# Reshaping a nanobody against a bacterial plasmid stabilization protein

Our target was a bacterial plasmid stabilization protein, with this sequence: MEQKRFEVIFSPSAQKDLEKLEVDKALQLATDIKIYLETSPFPFGKTRIKKLTNFDPPLYRLRSGVFRIYYRIHPKEVIVLAITHKKNSEKFLKKFR

Our binder, a nanobody, began as: QVQLQESGGGLVQAGGSLRLSCAASGSSFSTKVFGWYRQAPGKEREFVAAINVVSITTYADSVKGRFTISRDNAKNTVYLQMNSLKPEDTAVYYCAVLNLVELRWDYWGQGTQVTVSS

Predicted structure:
């Protein structure tokens, strides 16, 4: 049983992304993201996480089915910045830069 | 604080229809996700239906095809159209707002009684 080391916080923007999904999917996805990232949000040991290059501060991506979850790591917190469908992830990243 | 008030419950024969309303007070109705739950005597409160900010709906299997949730942002009201009612639909019906920060439903109304006679 892994211990929680980070509080996972959904930004207002990420909350708006969730509010547009079918409700059972939104709740399941938000719960899975929280549980998956709260123990270790770093890529090593987790194949679904990638550190994206060319971002300062570092930007991370979690893959969950058709969804891509973008977040940043702070001391004891993970701030989820956006939740996109894989079809829209290139468009999102262009805006983010 | 958001206040929710259900109305439209009553006594109806099996096979009949009722339309429930959930009036919301306060600002930002259009940015909220709403749901309906019901609780029969001696049972846990159970999910019935939900509607998100772009009107995508979710239904419990037991009501799919018979119940329709909708919203009217101009009237700050959520509706539950209940058709083909069965005695097992008898319950107090509650509306609520989804709290994504806490991952739970909040701001419950007082409920409206629906009784379906055989």
């Amino acid at each position: 049983m892994e211990q929680k080391r980070f509080e996972v916080i959904f930004s207002p923007s990420a909350q708006k992304d969730l509010e547009k999904l079918e409700v059972d999917k939104a709740l399941q996805l938000a719960t899975d993201i929280k549980i998956y990232l709260e123990t270790s949000p770093f890529p090593f040991g987790k194949t679904r996480i990638k550190k994206l290059t060319n971002f300062d501060p570092p930007l991370y991506r979690l893959r969950s089915g058709v969804f891509r979850i973008y977040y940043r790591i702070h001391p004891k917190e993970v701030i989820v910045l956006a939740i996109t469908h894989k079809k829209n992830s290139e468009k999102f990243l262009k805006k983010f830069r | 604080q958001v206040q929710l008030q259900e109305s439209g419950g009553g006594l109806v024969q099996a096979g009949g229809s009722l339309r429930l309303s959930c009036a919301a007070s306060g600002s930002s109705f259009s940015t909220k996700v709403f749901g309906w739950y019901r609780q029969a005597p001696g049972k846990e409160r159970e999910f019935v239906a939900a509607i998100n900010v772009v009107s995508i709906t979710t239904y419990a299997d037991s009501v799919k095809g018979r119940f329709t949730i909708s919203r009217d942002n101009a009237k700050n009201t959520v509706y539950l159209q209940m058709n083909s009612l069965k005695p097992e639909d008898t319950a107090v019906y509650y509306c609520a707002v989804l709290n994504l920060v806490e991952l739970r439903w909040d701001y419950w109304g007082q409920g409206t009684q629906v009784t379906v006679s055989s």

Let's look at where they met, numbering each chain sequentially rather than by an antibody scheme. On the target, a helical stretch carrying L18, E19 and K20 turned through L21 and E22 into a helix carrying V23, D24, L27 and A30. The binder's CDR2 loop lay along the charged turn, while CDR3 brought leucines and a tryptophan against the helices.

All the structures and binding effects you'll meet were computed, and it would take experiments to confirm them. Each variant was built on the best design so far, and you can try calling the outcomes as we go.

## 1. A50I+I56T

We began in CDR2, where the binder's A50 rested on target V23 and its I56 on target E22. Upon A50I+I56T, the complex was predicted to form far less readily.

No reliable binding arrangement emerged, so there were no new contacts to read. Isoleucine may have crowded V23, but we couldn't separate the two mutations.

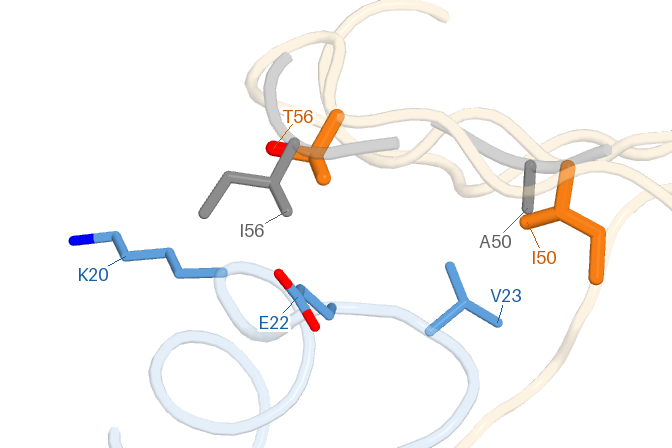
A50I+I56T beside target K20, E22 and V23, with old side chains in gray, new ones in orange and target residues in blue. Here and below, any dashes link polar atoms that lie close in one sampled model; the text goes by what most predictions agree on, which may be fewer bonds.

## 2. I56H+T58N

The binder's I56 and T58 both touched target E22, and T58 also met D24 and hydrogen-bonded to the V23 backbone. Compared with the starting design, I56H+T58N produced much looser predicted binding.

The binder couldn't be placed with any certainty. Both mutations traded away nonpolar surface, which perhaps weakened the fit along the turn.

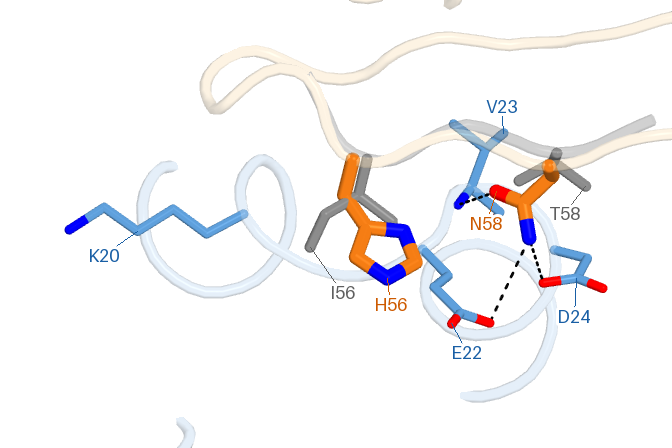
I56H+T58N with target K20, E22, V23 and D24.

## 3. I51L+N52S

The binder's I51 only grazed target V23, whereas N52 lay against E19 and K20 and hydrogen-bonded to the backbone of K20 and L21. With I51L+N52S, the modelled complex seemed far more loosely bound.

Its geometry was uncertain. N52 had more to lose, making it the likelier cause, though this pair alone couldn't establish that.

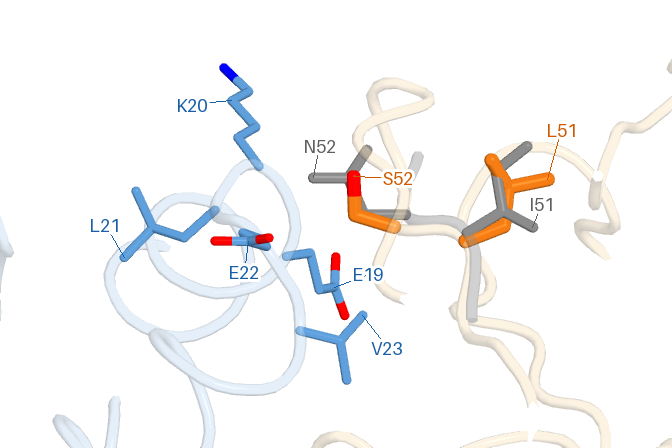
I51L+N52S laid onto the earlier design's pose, near target residues E19 through V23.

## 4. A50M

Here the binder's small A50, which touched target V23, became a long, flexible methionine. Against the target, the A50M form was predicted to perform worse than the best design so far.

M50 still touched V23, and CDR3 picked up contacts with target F10, A26 and L27. But binder T58 lost its hydrogen bond to V23, W105 left that same residue, and V33 left target E19. The extra bulk probably nudged the binder out of position.

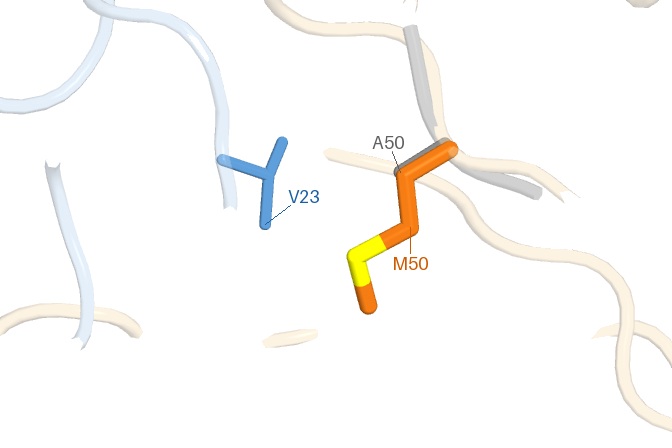
A50M next to target V23.

## 5. L98D

Now over to CDR3, where the binder's L98 leaned on target L27. Upon L98D, the complex was expected to form much less readily.

No trustworthy placement was found. Aspartate pays heavily for being shielded from water, so a charge beside this hydrophobic patch was a plausible problem, as was a change in the loop's shape.

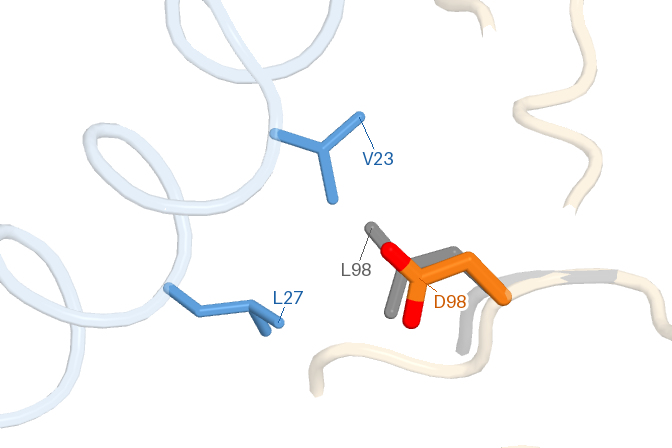
L98D laid onto the earlier design's pose, with target V23 and L27.

## 6. N52S

This time N52S came alone, changing the binder residue that hydrogen-bonded to the target backbone at K20 and L21. Compared with the best design so far, still our starting sequence, it produced far looser computed binding.

Again the binder had no well-defined position, so I51L wasn't needed for that loss. Serine is shorter and lacks the amide, and it probably couldn't span the same backbone groups.

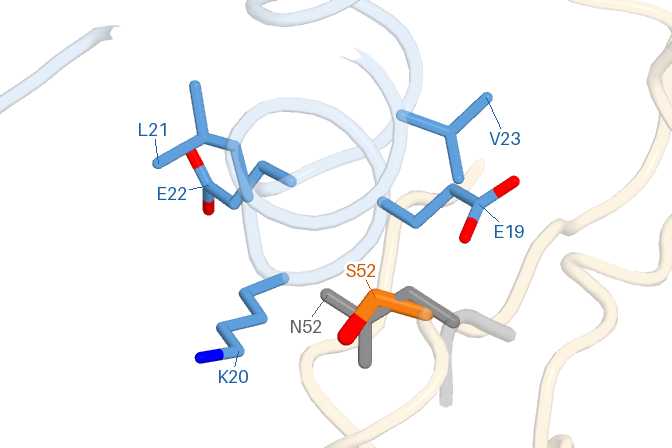
N52S beside target residues E19 through V23.

## 7. T31D+I56K

The binder's T31, in CDR1, just brushed target E19, while I56 sat against target E22. With T31D+I56K, the modelled complex seemed more tightly bound, and we carried both mutations forward.

D31 remained at the fringe of E19, and K56 still lay on E22, so the contacts didn't explain the gain. Lysine near glutamate might have offered some attraction, but no salt bridge appeared, and neither mutation was tried alone.

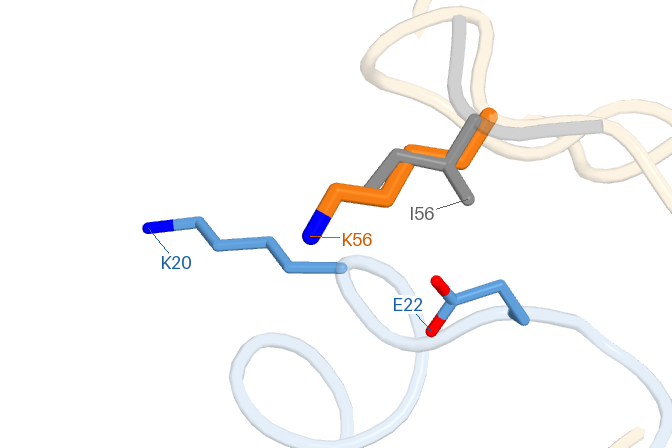
I56K with target K20 and E22.

## 8. A50I+L98P

This pair changed the binder's A50, facing target V23, and L98, facing target L27. The A50I+L98P form performed far worse in prediction than the best design so far.

There was no dependable interface to inspect. Crowding at position 50 would fit what we saw earlier, and proline may also have distorted the base of CDR3.

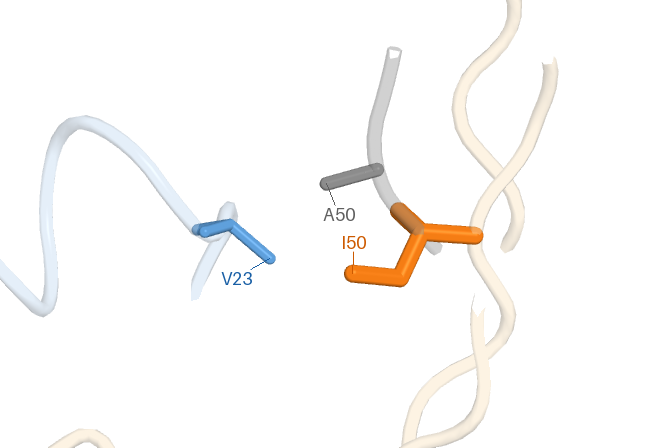
A50I next to target V23.

## 9. N52R+K56Y

By now the binder's N52 hydrogen-bonded to the target backbone at E19, K20 and L21, and K56 touched target E22. Upon N52R+K56Y, the complex was predicted to form far less readily.

The partners found no convincing fit. Arginine is a good hydrogen-bond donor but was probably too long for asparagine's place. Removing the lysine may have cost something too.

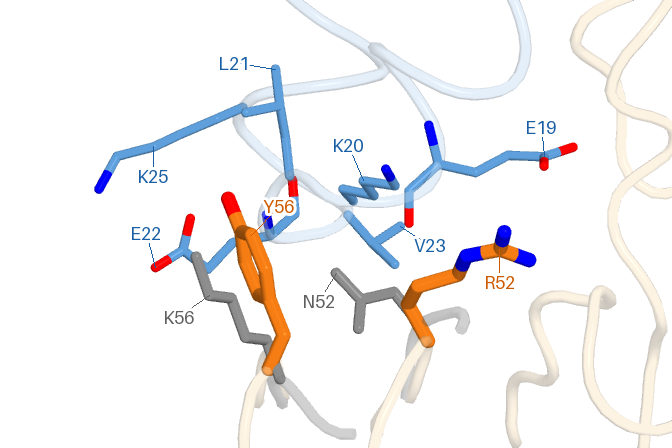
N52R+K56Y laid onto the earlier design's pose, with target E19 through V23 and K25.

## 10. D31I+N52Y

The binder's D31 hardly reached target E19, while N52 held the backbone of the turn. Compared with the best design so far, D31I+N52Y produced much looser predicted binding.

The bound arrangement was again unresolved. A bulky ring seemed unlikely to reproduce the amide's hydrogen bonds, though D31I's share remained unknown.

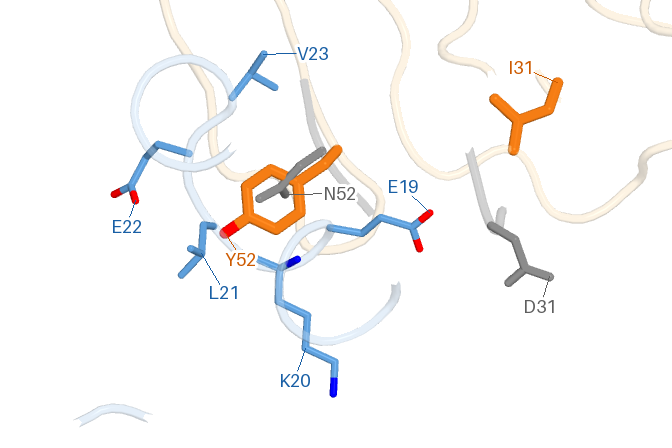
D31I+N52Y laid onto the earlier design's pose, near target E19 through V23.

## 11. E102Y

The binder's E102, in CDR3, had no lasting contact with the target. With E102Y, the modelled complex seemed more tightly bound, and this mutation joined T31D+I56K.

Y102 lay against target E7 and I9, and its backbone hydrogen-bonded to target K34. Next door, binder V101 made a backbone-to-backbone hydrogen bond with target F10, and binder L103 touched F10 too. Binder V33 gained target V23, while contacts with target L18 and T31 slipped away. Tyrosine apparently extended the interface onto the target's strand, and it also removed a negative charge that E7 may have repelled.

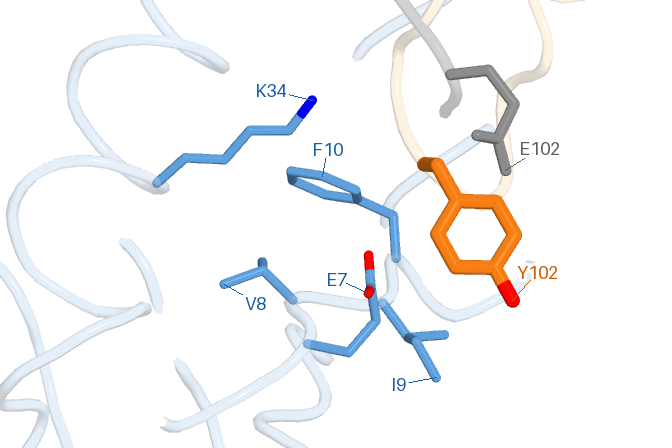
E102Y with target E7, V8, I9, F10 and K34.

## 12. V53K

Back in CDR2, the binder's V53 nestled against target E19 and K20. The V53K form was predicted to perform far worse than the best design so far.

And yet K53 made a salt bridge with E19. Look at the price, though: both it and binder N52 lost touch with target K20, including N52's hydrogen bond there. Binder K56 bonded to that backbone instead. The likely lesson was that a new charge pair couldn't repay a disturbed fit at the turn.

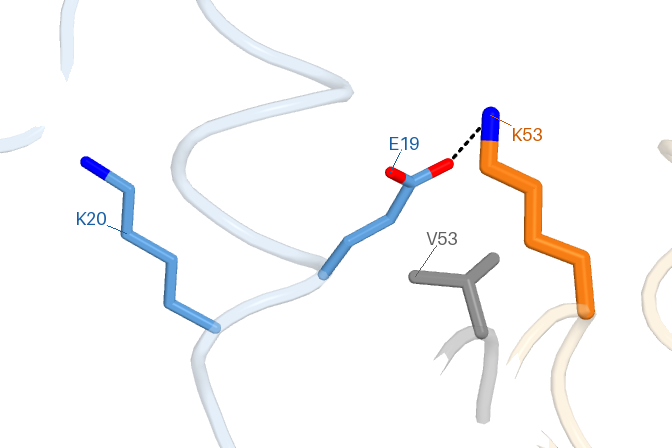
V53K beside target E19 and K20.

## 13. V53T+Y102E

This variant changed the binder's V53, on target E19 and K20, and reverted Y102, on target E7, I9 and K34. Upon V53T+Y102E, the complex was expected to form less readily.

T53 hydrogen-bonded to the E19 backbone, but E102 made no persistent contact, and binder V101 lost its bond to target F10. Letting go of the strand probably explained much of the decline, although V53T may have contributed.

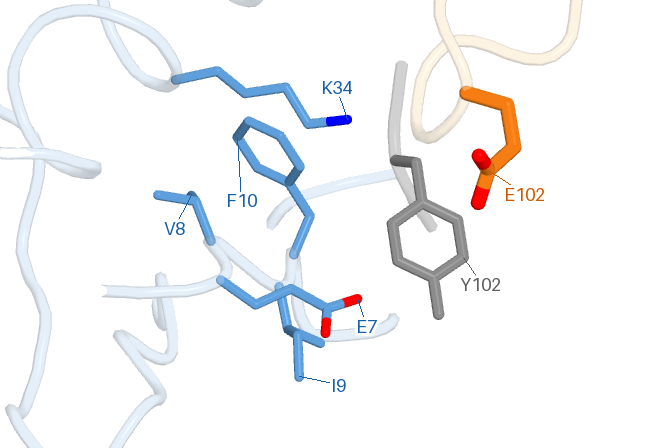
Y102E with target E7 through F10 and K34.

## 14. T58N+W105M

The binder's T58 hydrogen-bonded to target D24 and the V23 backbone, while W105 covered target V23 and L27. Compared with the best design so far, T58N+W105M produced far looser computed binding.

N58 kept threonine's contacts. M105 came away from the target, binder L98 lost target L27, and binder L100 moved onto it. Lost packing was one suspect, but T58N had now appeared in two poor variants, and the contacts didn't settle which mutation mattered.

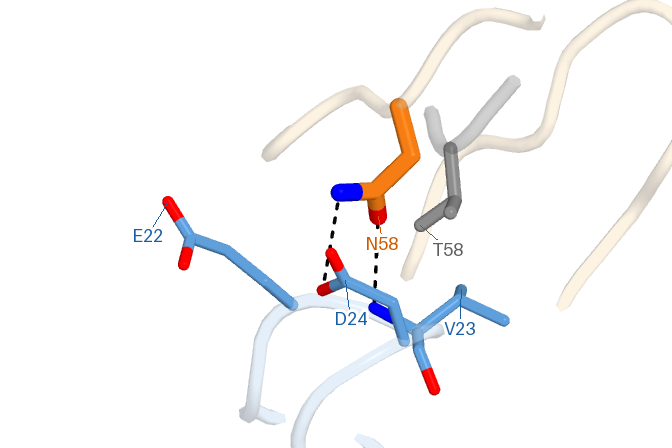
T58N beside target E22, V23 and D24.

## 15. T57R+Y102V

The binder's T57 only skimmed target E22, whereas Y102 rested on target E7 and I9 and bonded to K34. With T57R+Y102V, the modelled complex seemed more loosely bound.

R57 found no stable partner. V102 kept its backbone hydrogen bond to K34 but lost E7 and I9, and a salt bridge between binder R104 and target E7 disappeared. Valine was probably too small to cover the strand, though an effect of T57R couldn't be excluded.

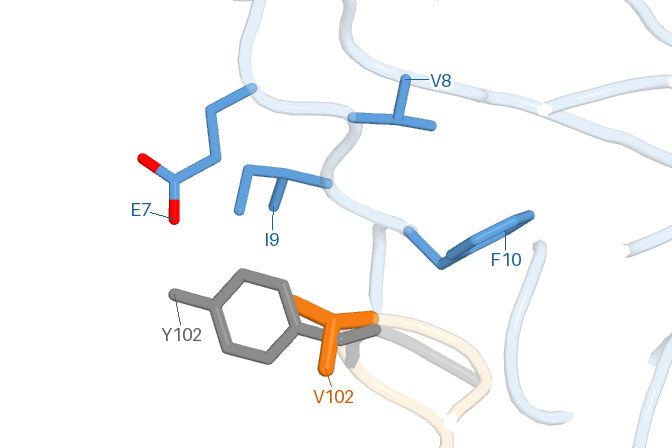
Y102V with target E7, V8, I9 and F10.

## 16. V101A+W105N

The binder's V101 bonded backbone to backbone with target F10, and W105 lay over target V23 and L27. The V101A+W105N form was predicted to perform better than the best design so far, and we kept both mutations.

N105 had no regular target contact, and binder L98 left L27. However, A101 settled against F10, binder Y102 hydrogen-bonded to the F10 backbone, and binder L100 gained target A26 and L27. The smaller side chains may have let CDR3 reseat itself. Neither earned the credit alone, but the tryptophan was evidently dispensable in this setting.

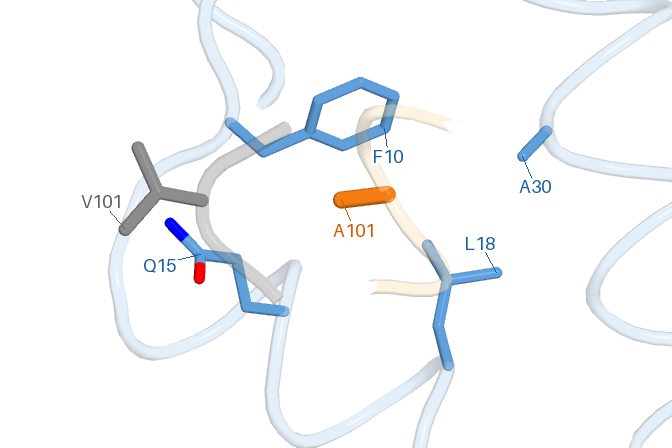
V101A, with the old binder laid onto the new pose, near target F10, Q15, L18 and A30.

## What this target wants from a binder

The best design overall was variant 16, carrying T31D+I56K+V101A+E102Y+W105N. It had a confidently modelled interface and was predicted to bind far better than the start.

Its sequence was: QVQLQESGGGLVQAGGSLRLSCAASGSSFSDKVFGWYRQAPGKEREFVAAINVVSKTTYADSVKGRFTISRDNAKNTVYLQMNSLKPEDTAVYYCAVLNLAYLRNDYWGQGTQVTVSS

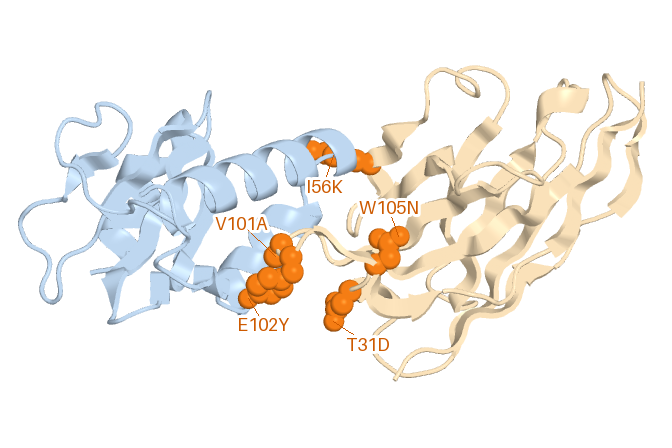
The whole final complex, with the target in pale blue, the binder in pale orange and side chains that differ from the start as orange spheres.

So what should you take home? At the target's turn, the predictions favored a close fit to the backbone, above all through asparagine at binder position 52. Around it, they favored a small alanine at 50 against target V23, a compact valine at 53 against E19 and K20, and, less conclusively, threonine at 58 by V23 and D24. The binder's K56, beside target E22, was supported only together with D31.

In CDR3, they favored an aromatic tyrosine at 102, reaching the target's strand around F10, and alanine at 101 paired with asparagine at 105. Leucines at 100 and 103 covered the target's helices, although neither was ever varied.

The predictions argued against replacing the binder's N52, adding bulk at 50, or putting aspartate at 98 or lysine at 53. Even on this charged surface, they preferred backbone hydrogen bonds and snug packing to a salt bridge gained at their expense.